The target is a short-chain dehydrogenase/reductase from Helicobacter.

Target sequence: MANSGVKMGGDSISVAITGASSGIGRALALEFAKNHKSITLHIAGRNEARLQESKEQILLCNPTAKVLLQCFDVSSEKAVKQWCENIFQSRVDIVIMNAGVAMGEEQSAAKHSEICKINALGVAFGSFYALESMSRQEVISGKRGQIVFISSIAALLALPNAPSYSASKIFVKTLGESLSVGQSEVCVTTICPGFIRTPLTQFIHPLVPQMSVESAVRKMYKVIIKGRRYYAFPWWLAFGARFYNILPFWFKRAFVRMFHTMGSL

Starting nanobody, numbered sequentially along the chain: QVQLQESGGGLVQAGGSLRLSCAASGSLSDFIIMGWYRQAPGKEREFVAAISSSGRTNYADSVKGRFTISRDNAKNTVYLQMNSLKPEDTAVYYCAVQIRSRDEGLYWGQGTQVTVSS

Predicted structure:
């Protein structure tokens, strides 16, 4: 039963996703394709071959989907502006700001800079230009559109081996929450997923619980369709992260040192 | 323009097999997705099976394990091997393709009748 969620244009829906060449972005595109017979998917990423793979998989599960791809780097404000102008030539119901890179094993200043540019600035560029375009769209089911921010539980945890990643994800979380408070006709959804098993997270210690991409994406899809403003999952990890943040620094430091000796966080 | 010619339909007893063929006028490399749909009298056209340019396949739950989609790039032909046929499989079967560089939906063949007698 649909509530205040996305009830866009009867039988058809138009969704744009950044970072859709693999991982969560590809899986979200597939989840939307499985649940909407008439759908337009605008998928974006930096790797054209990987985007073509995403398009193939989408069309396998929904051959009637209209899949449009555009290859560009979200760290380029000019490219992001141009992408928004292109996709908003027609109505776009949902824009999902998912593009991002993880720290991995490389600890260089250049890697930190890349993370900040893509995960923070790229999301900011996309969200503001999408919001500008949505402000001119017709109200349908009480909304001019929906912007979705894919943050992380890392926004709540100062990860010692990924400081730029954690910082970028709290930037995204705060941006999403601030926009949500300030918007009445554009729904703003911020999602903070826990650790999800993807190629980007293969370096994470085996004892850290990770959710399957499929399970996580099904939860994200439901949150997006319902038009929830904020969702962090799994609930126990989100609760634990908030509790951790009120603890004194000496305890946090002791905890981090224990994980450092046991593995890679 | 894409031209698709289906063949291989006919009458078969329940439990039997048929192999449908779809010959394309151009190279199969021009298509991102190739597949089969069917329409029984009084019902909507439904998905049966699809194969991508990279060889990945997808099947409807009702035919999974009984039908196999394949392609032959040298012959520019897509096949649907239908085994363990049931009377419920009786329908007009349509070949459909989507061109790699376009997002204008599916191009359809003329269809071929498959009738499964009990």
């Amino acid at each position: 039963m649909a509530n205040s969620g996305v009830k866009m244009g009867g039988d058809s829906i138009s969704v744009a996703i950044t970072g859709a060449s693999s991982g969560i972005g590809r899986a979200l595109a597939l989840e939307f394709a499985k649940n909407h017979k008439s759908i337009t998917l605008h998928i974006a990423g930096r790797n054209e071959a990987r985007l073509q793979e995403s398009k193939e998989q989408i069309l396998l599960c929904n051959p009637t989907a209209k899949v449009l791809l555009q290859c560009f780097d979200v760290s380029s404000e000019k490219a992001v502006k141009q992408w928004c102008e292109n996709i908003f030539q027609s109505r776009v119901d949902i824009v999902i700001m998912n593009a991002g890179v993880a720290m991995g094993e490389e600890q260089s200043a250049a890697k930190h800079s890349e993370i900040c540019k893509i995960n923070a600035l790229g999301v900011a560029f996309g969200s503001f230009y999408a919001l500008e375009s949505m402000s001119r769209q017709e109200v349908i089911s009480g909304k001019r559109g929906q912007i979705v921010f894919i943050s992380s539980i890392a926004a709540l945890l100062a990860l010692p081996n990924a400081p730029s990643y954690s910082a970028s994800k709290i930037f995204v979380k705060t941006l999403g929450e601030s926009l949500s408070v300030g918007q009445s006709e554009v729904c703003v959804t911020t999602i903070c997923p826990g650790f999800i098993r993807t190629p980007l997270t293969q370096f994470i210690h085996p004892l850290v619980p990770q959710m399957s991409v499929e399970s996580a994406v099904r939860k994200m899809y439901k949150v997006i369709i319902k038009g929830r403003r904020y969702y962090a999952f799994p609930w126990w990890l989100a609760f634990g992260a908030r509790f951790y943040n009120i603890l004194p620094f000496w305890f946090k430091r002791a905890f981090v040192r224990m994980f450092h000796t046991m593995g890679s966080l | 323009q894409v031209q698709l010619q289906e063949s291989g339909g006919g009458l078969v007893q329940a439990g039997g097999s048929l192999r449908l063929s779809c010959a394309a006028s151009g190279s199969l490399s021009d298509f991102i997705i190739m597949g089969w749909y069917r329409q029984a009298p009084g019902k909507e056209r439904e998905f049966v099976a699809a194969i991508s340019s990279s060889g990945r396949t997808n099947y409807a739950d009702s035919v999974k394990g009984r039908f196999t989609i394949s392609r032959d790039n040298a012959k520019n032909t897509v096949y649907l091997q239908m085994n363990s046929l049931k009377p419920e499989d009786t329908a007009v079967y349509y070949c459909a393709v989507q061109i790699r560089s376009r997002d204008e939906g599916l191009y359809w063949g003329q269809g071929t009748q498959v009738t499964v007698s009990s």

All structures here are predicted, and every binding outcome is computed from them rather than measured.

Trial 1 makes D103->F in the binder's CDR3, where the aspartate rests against target K66 and L68. The mutation is computed to be strongly unfavorable. No reliable pose emerges, so poor accommodation of the bulky ring is only a possible explanation.

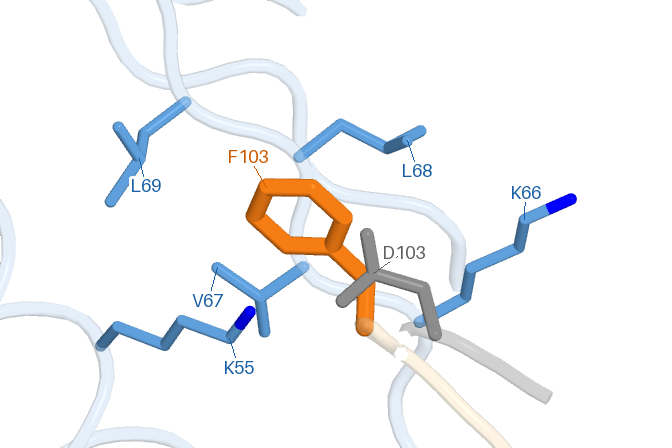
D103->F overlaid on the earlier pose near target K66 and L68, with the old side chain gray, the new one orange and target residues blue. The close-ups each come from a single predicted structure, whose polar contacts are dashed; the text goes by what most predictions agree on, which may be fewer bonds.

Trial 2 combines S53->R in CDR2 with Q98->R and D103->P in CDR3. S53 hydrogen-bonds to target E56, Q98 lies against target L59, and D103 meets target K66 and L68. The modelled interaction gets much weaker. The binder has no dependable placement, and no single mutation can be blamed.

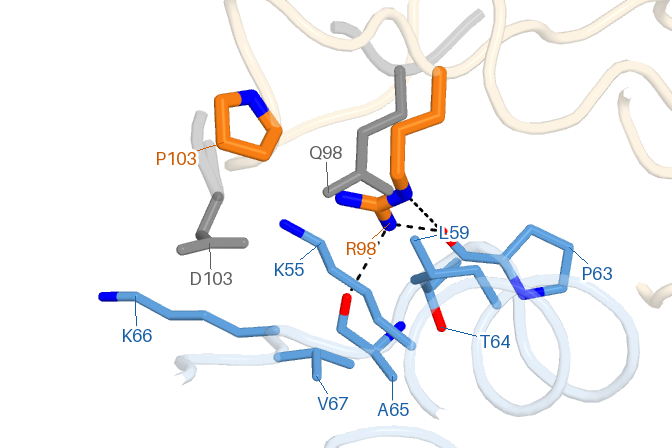
Q98->R and D103->P with target L59, P63 and K66.

Trial 3 introduces I32->Q in CDR1, with R56->L and N58->V in CDR2. I32 sits against target K55, E56 and L59. R56 forms a salt bridge with target E56, N58 hydrogen-bonds to the backbone of target L60, and both touch that leucine. The set is computed to be very unfavorable, and the pose becomes uncertain. Losing nonpolar packing and two polar links at once may be too costly.

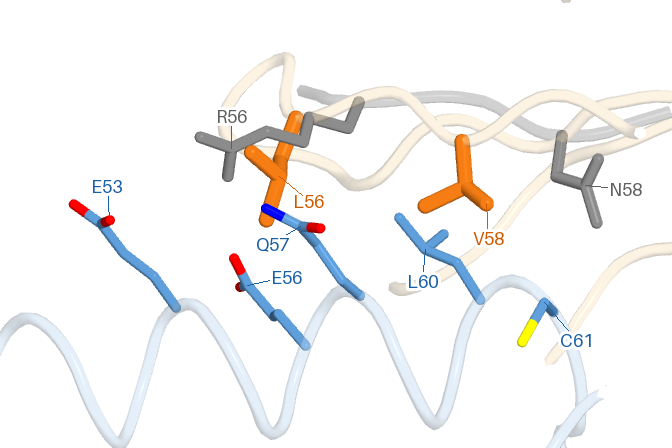
R56->L and N58->V with target E56, Q57 and L60.

Trial 4 tests I33->F, A50->M and D103->I. I33 in CDR1 covers target L59 and L60, A50 in CDR2 grazes L60, and D103 contacts target K66 and L68. The modelled interaction weakens sharply, with no credible pose. Larger side chains might crowd the target's leucines, though the effects cannot be separated.

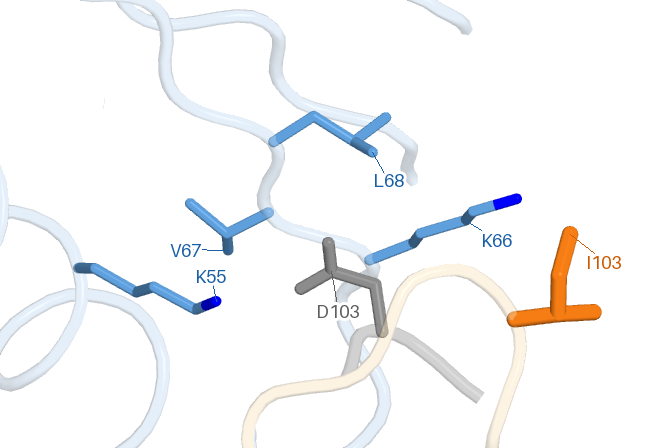
D103->I overlaid on the earlier pose near target K66 and L68.

Trial 5 takes just Q98->R and D103->P, replacing residues that touch target L59 and target K66 and L68, respectively. Again the result is computed to be strongly unfavorable, without a settled pose. S53->R is therefore not needed for the loss seen in trial 2.

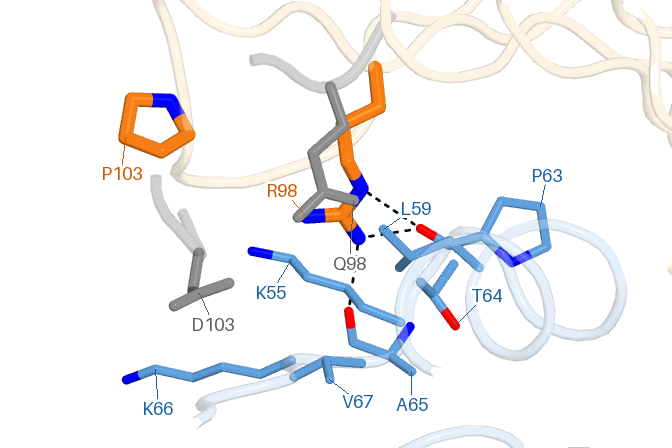
Q98->R and D103->P with target L59, A65, K66 and V67.

Trial 6 pairs R56->G with D103->P. R56 bridges to target E56 and leans on target L60, while D103 lies by target K66 and L68. A far weaker modelled interaction follows, and with no trustworthy pose the cause stays open.

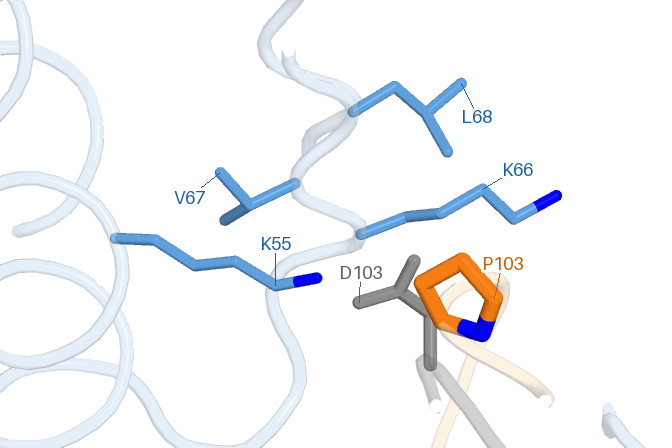
D103->P with target K55, K66, V67 and L68.

Trial 7 makes N58->M alone, at the residue that both touches target L60 and hydrogen-bonds to its backbone. This is computed to be highly unfavorable, and the binder cannot be placed reliably. Methionine lacks asparagine's side-chain amide, so the missing hydrogen bond is a likely cause.

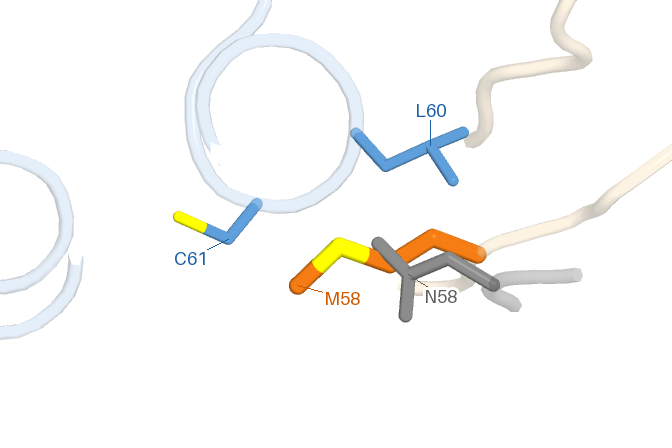
N58->M with target L60 and C61.

Trial 8 makes R100->Q in CDR3, where the arginine only brushes target K55. The modelled interaction gets stronger, and this design replaces the start as the incumbent. Q100 lightly touches target Q52 and K55. Elsewhere, I33 gains contact with target P63 and Q98 hydrogen-bonds to that proline's backbone, while R56 loosens from target L60. Removing a positive charge beside a lysine may let the loop settle better.

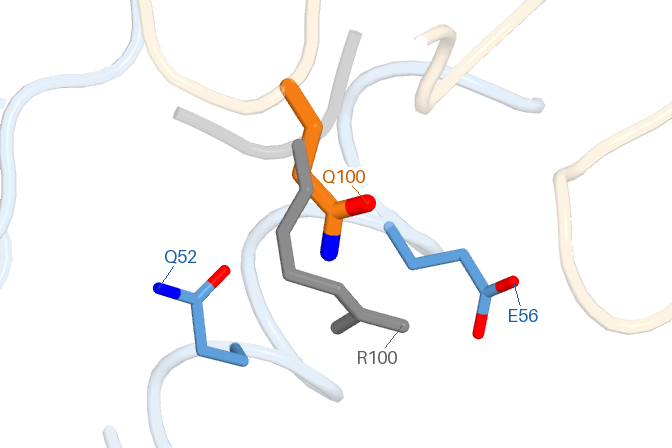
R100->Q with target Q52 and E56.

Trial 9 applies D103->P to the new incumbent, whose aspartate just skims target K66 and L68. The mutation is computed to be strongly unfavorable, and no convincing pose results. Such light contacts do not explain the loss, which may involve loop shape.

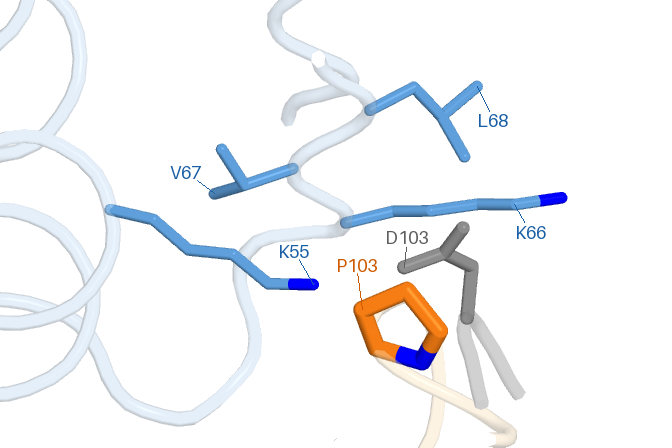
D103->P overlaid on the earlier pose near target K66, V67 and L68.

Trial 10 makes I99->P at a CDR3 position with no stable target contact. The modelled interaction gets weaker. P99 also stays clear of the target, but I33 loses target P63, Q98 loses its hydrogen bond there, and L106 loses target T64. In this background, proline's constrained backbone probably shifts neighboring residues.

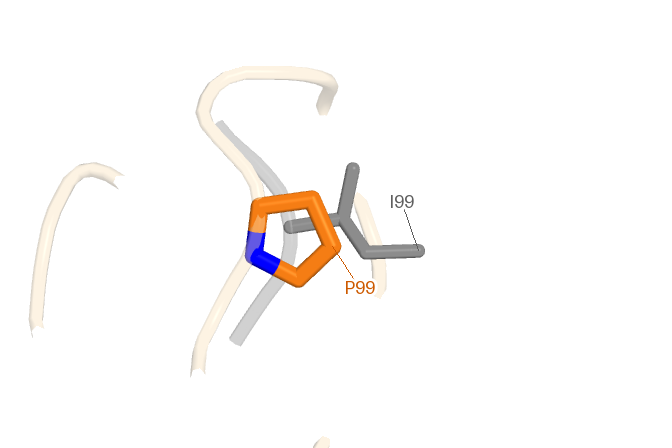
I99->P, with no target residue near enough to draw.

Trial 11 combines A50->I and S53->G. A50 grazes target L60 and P63, and S53 hydrogen-bonds to target E56. The pair is computed to be very unfavorable, leaving the pose unresolved. Crowding at position 50 or added flexibility at 53 could contribute.

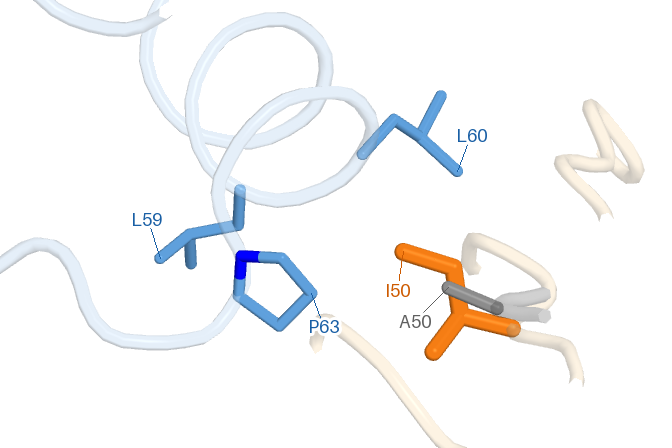
A50->I with target L59, L60 and P63.

Trial 12 joins N58->G to D103->H. N58 holds target L60 through packing and a hydrogen bond to its backbone, whereas D103 has faint contact with target K66 and L68. The modelled interaction becomes much weaker, with no reliable pose. That fits a need for the asparagine, although the histidine may share the blame.

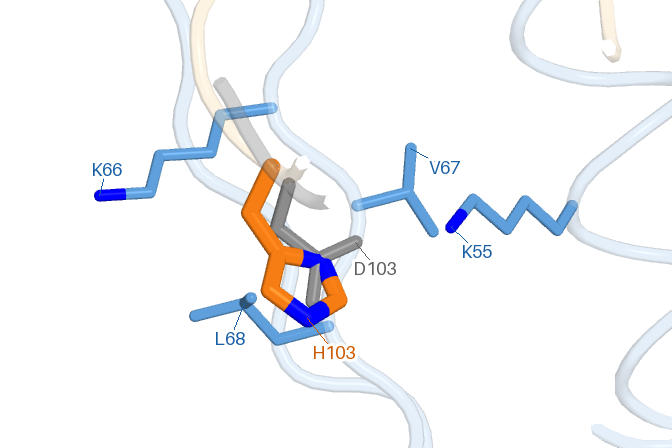
D103->H with target K55, K66, V67 and L68.

Trial 13 makes I51->Y and R56->W in CDR2, plus D103->H. All three original contacts are light: I51 with target L60, R56 with target Q57 and L60, and D103 with target K66 and L68. The combination is computed to be strongly unfavorable. Three aromatic rings may be hard to accommodate, but there is no dependable pose to check.

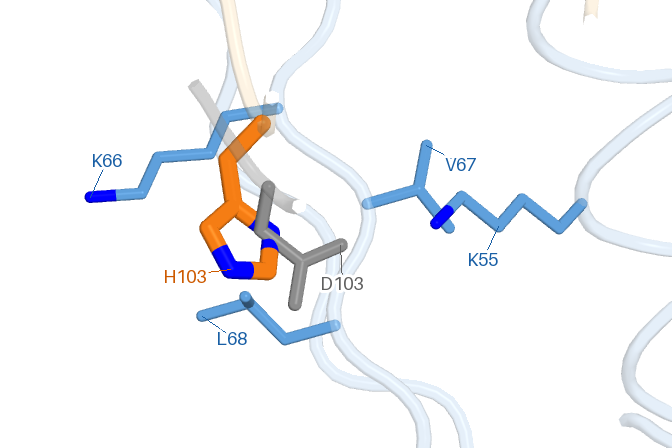
D103->H near target K66 and L68.

Trial 14 tests S53->Y, R56->Q and Q98->T. S53 hydrogen-bonds to target E56, R56 brushes target Q57 and L60, and Q98 touches target L59 while bonding to the target P63 backbone. The modelled interaction weakens. Y53 merely grazes E56, Q56 keeps the arginine's light contacts, and T98 scarcely reaches P63. The binder's I33, Y37 and F47 all lose P63 too. Threonine may be too short to secure that loop, though it is not tested alone.

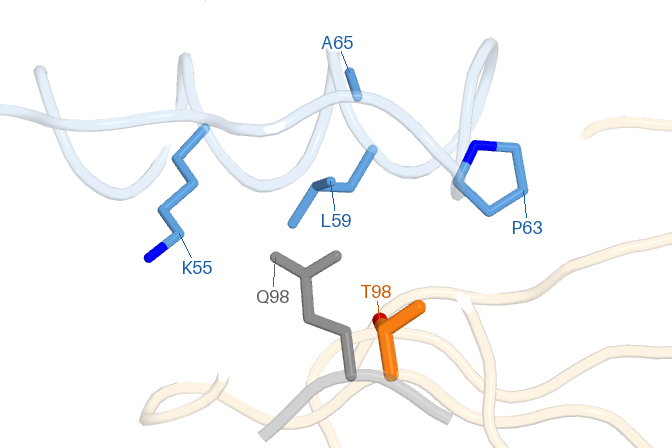
Q98->T with target L59, P63 and A65.

Trial 15 brings Q98->R and D103->P into the Q100 incumbent. Q98 contacts target L59 and the target P63 backbone, and D103 skims target K66 and L68. The pair is computed to be favorable, and both mutations join the incumbent. R98 keeps L59 and hydrogen-bonds to the backbones of target P63 and A65. P103 touches L68 and forms a backbone-to-backbone hydrogen bond with target V67. Q100 gains hydrogen bonds to target Q52 and K55, and E104 meets K66, while I32 loses K55.

Arginine's reach and multiple donors plausibly suit these backbone carbonyls, and proline may hold CDR3 against the target strand. Context matters: this pair does poorly with R100 in trial 5, as does P103 without R98 in trial 9.

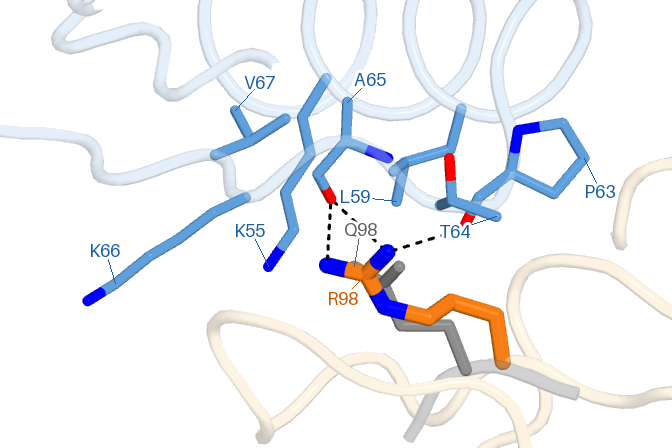
Q98->R with target L59, P63, A65 and V67.

Trial 16 makes S53->R, R56->G and I99->P. S53 hydrogen-bonds to target E56, R56 now forms a salt bridge with target E53 and touches target Q57, and I99 has no lasting contact. The modelled interaction gets stronger, and all three enter the incumbent. R53 only grazes E56, G56 only grazes target L60, and P99 stays off the target. However, I32 regains target K55 and the binder's S52 gains a hydrogen bond to E56. The benefit may be indirect, and no one mutation earns the credit.

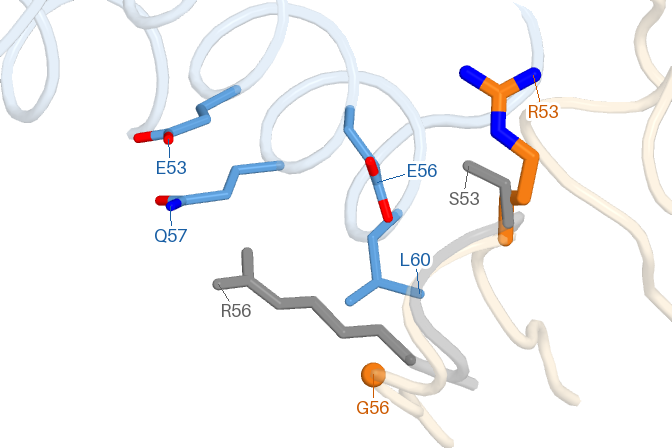
R56->G and S53->R with target E53, E56, Q57 and L60.

The best design overall carries S53->R, R56->G, Q98->R, I99->P, R100->Q and D103->P. Its modelled interaction is far stronger than the start's, with a moderately confident interface.

Final sequence: QVQLQESGGGLVQAGGSLRLSCAASGSLSDFIIMGWYRQAPGKEREFVAAISRSGGTNYADSVKGRFTISRDNAKNTVYLQMNSLKPEDTAVYYCAVRPQSRPEGLYWGQGTQVTVSS

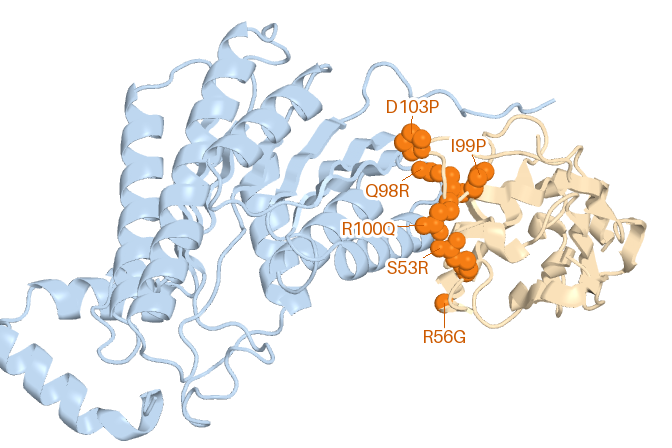
The final complex, with the target pale blue, the binder pale orange and mutated side chains as orange spheres.

Against this target, the predictions favor nonpolar cover for L59, L60 and P63, supplied by the binder's I32, I33, F47 and L106. Small hydroxyl side chains at binder positions 52 and 54 hydrogen-bond to target E56, N58 bonds to the target L60 backbone, and framework E44 pairs with target K37. In CDR3, they favor neutral, polar Q100 near target K55, together with a long donor, R98, for the target P63 and A65 backbones and P103 alongside target V67.

They disfavor replacing N58 or restoring the positive charge at 100. Designs with added bulk at 33, 50 or 51, or threonine at 98, also fare poorly, though only combinations are tested. Phenylalanine at 103 is predicted to be costly, and the prolines at 99 and 103 are favored only in combination with other mutations.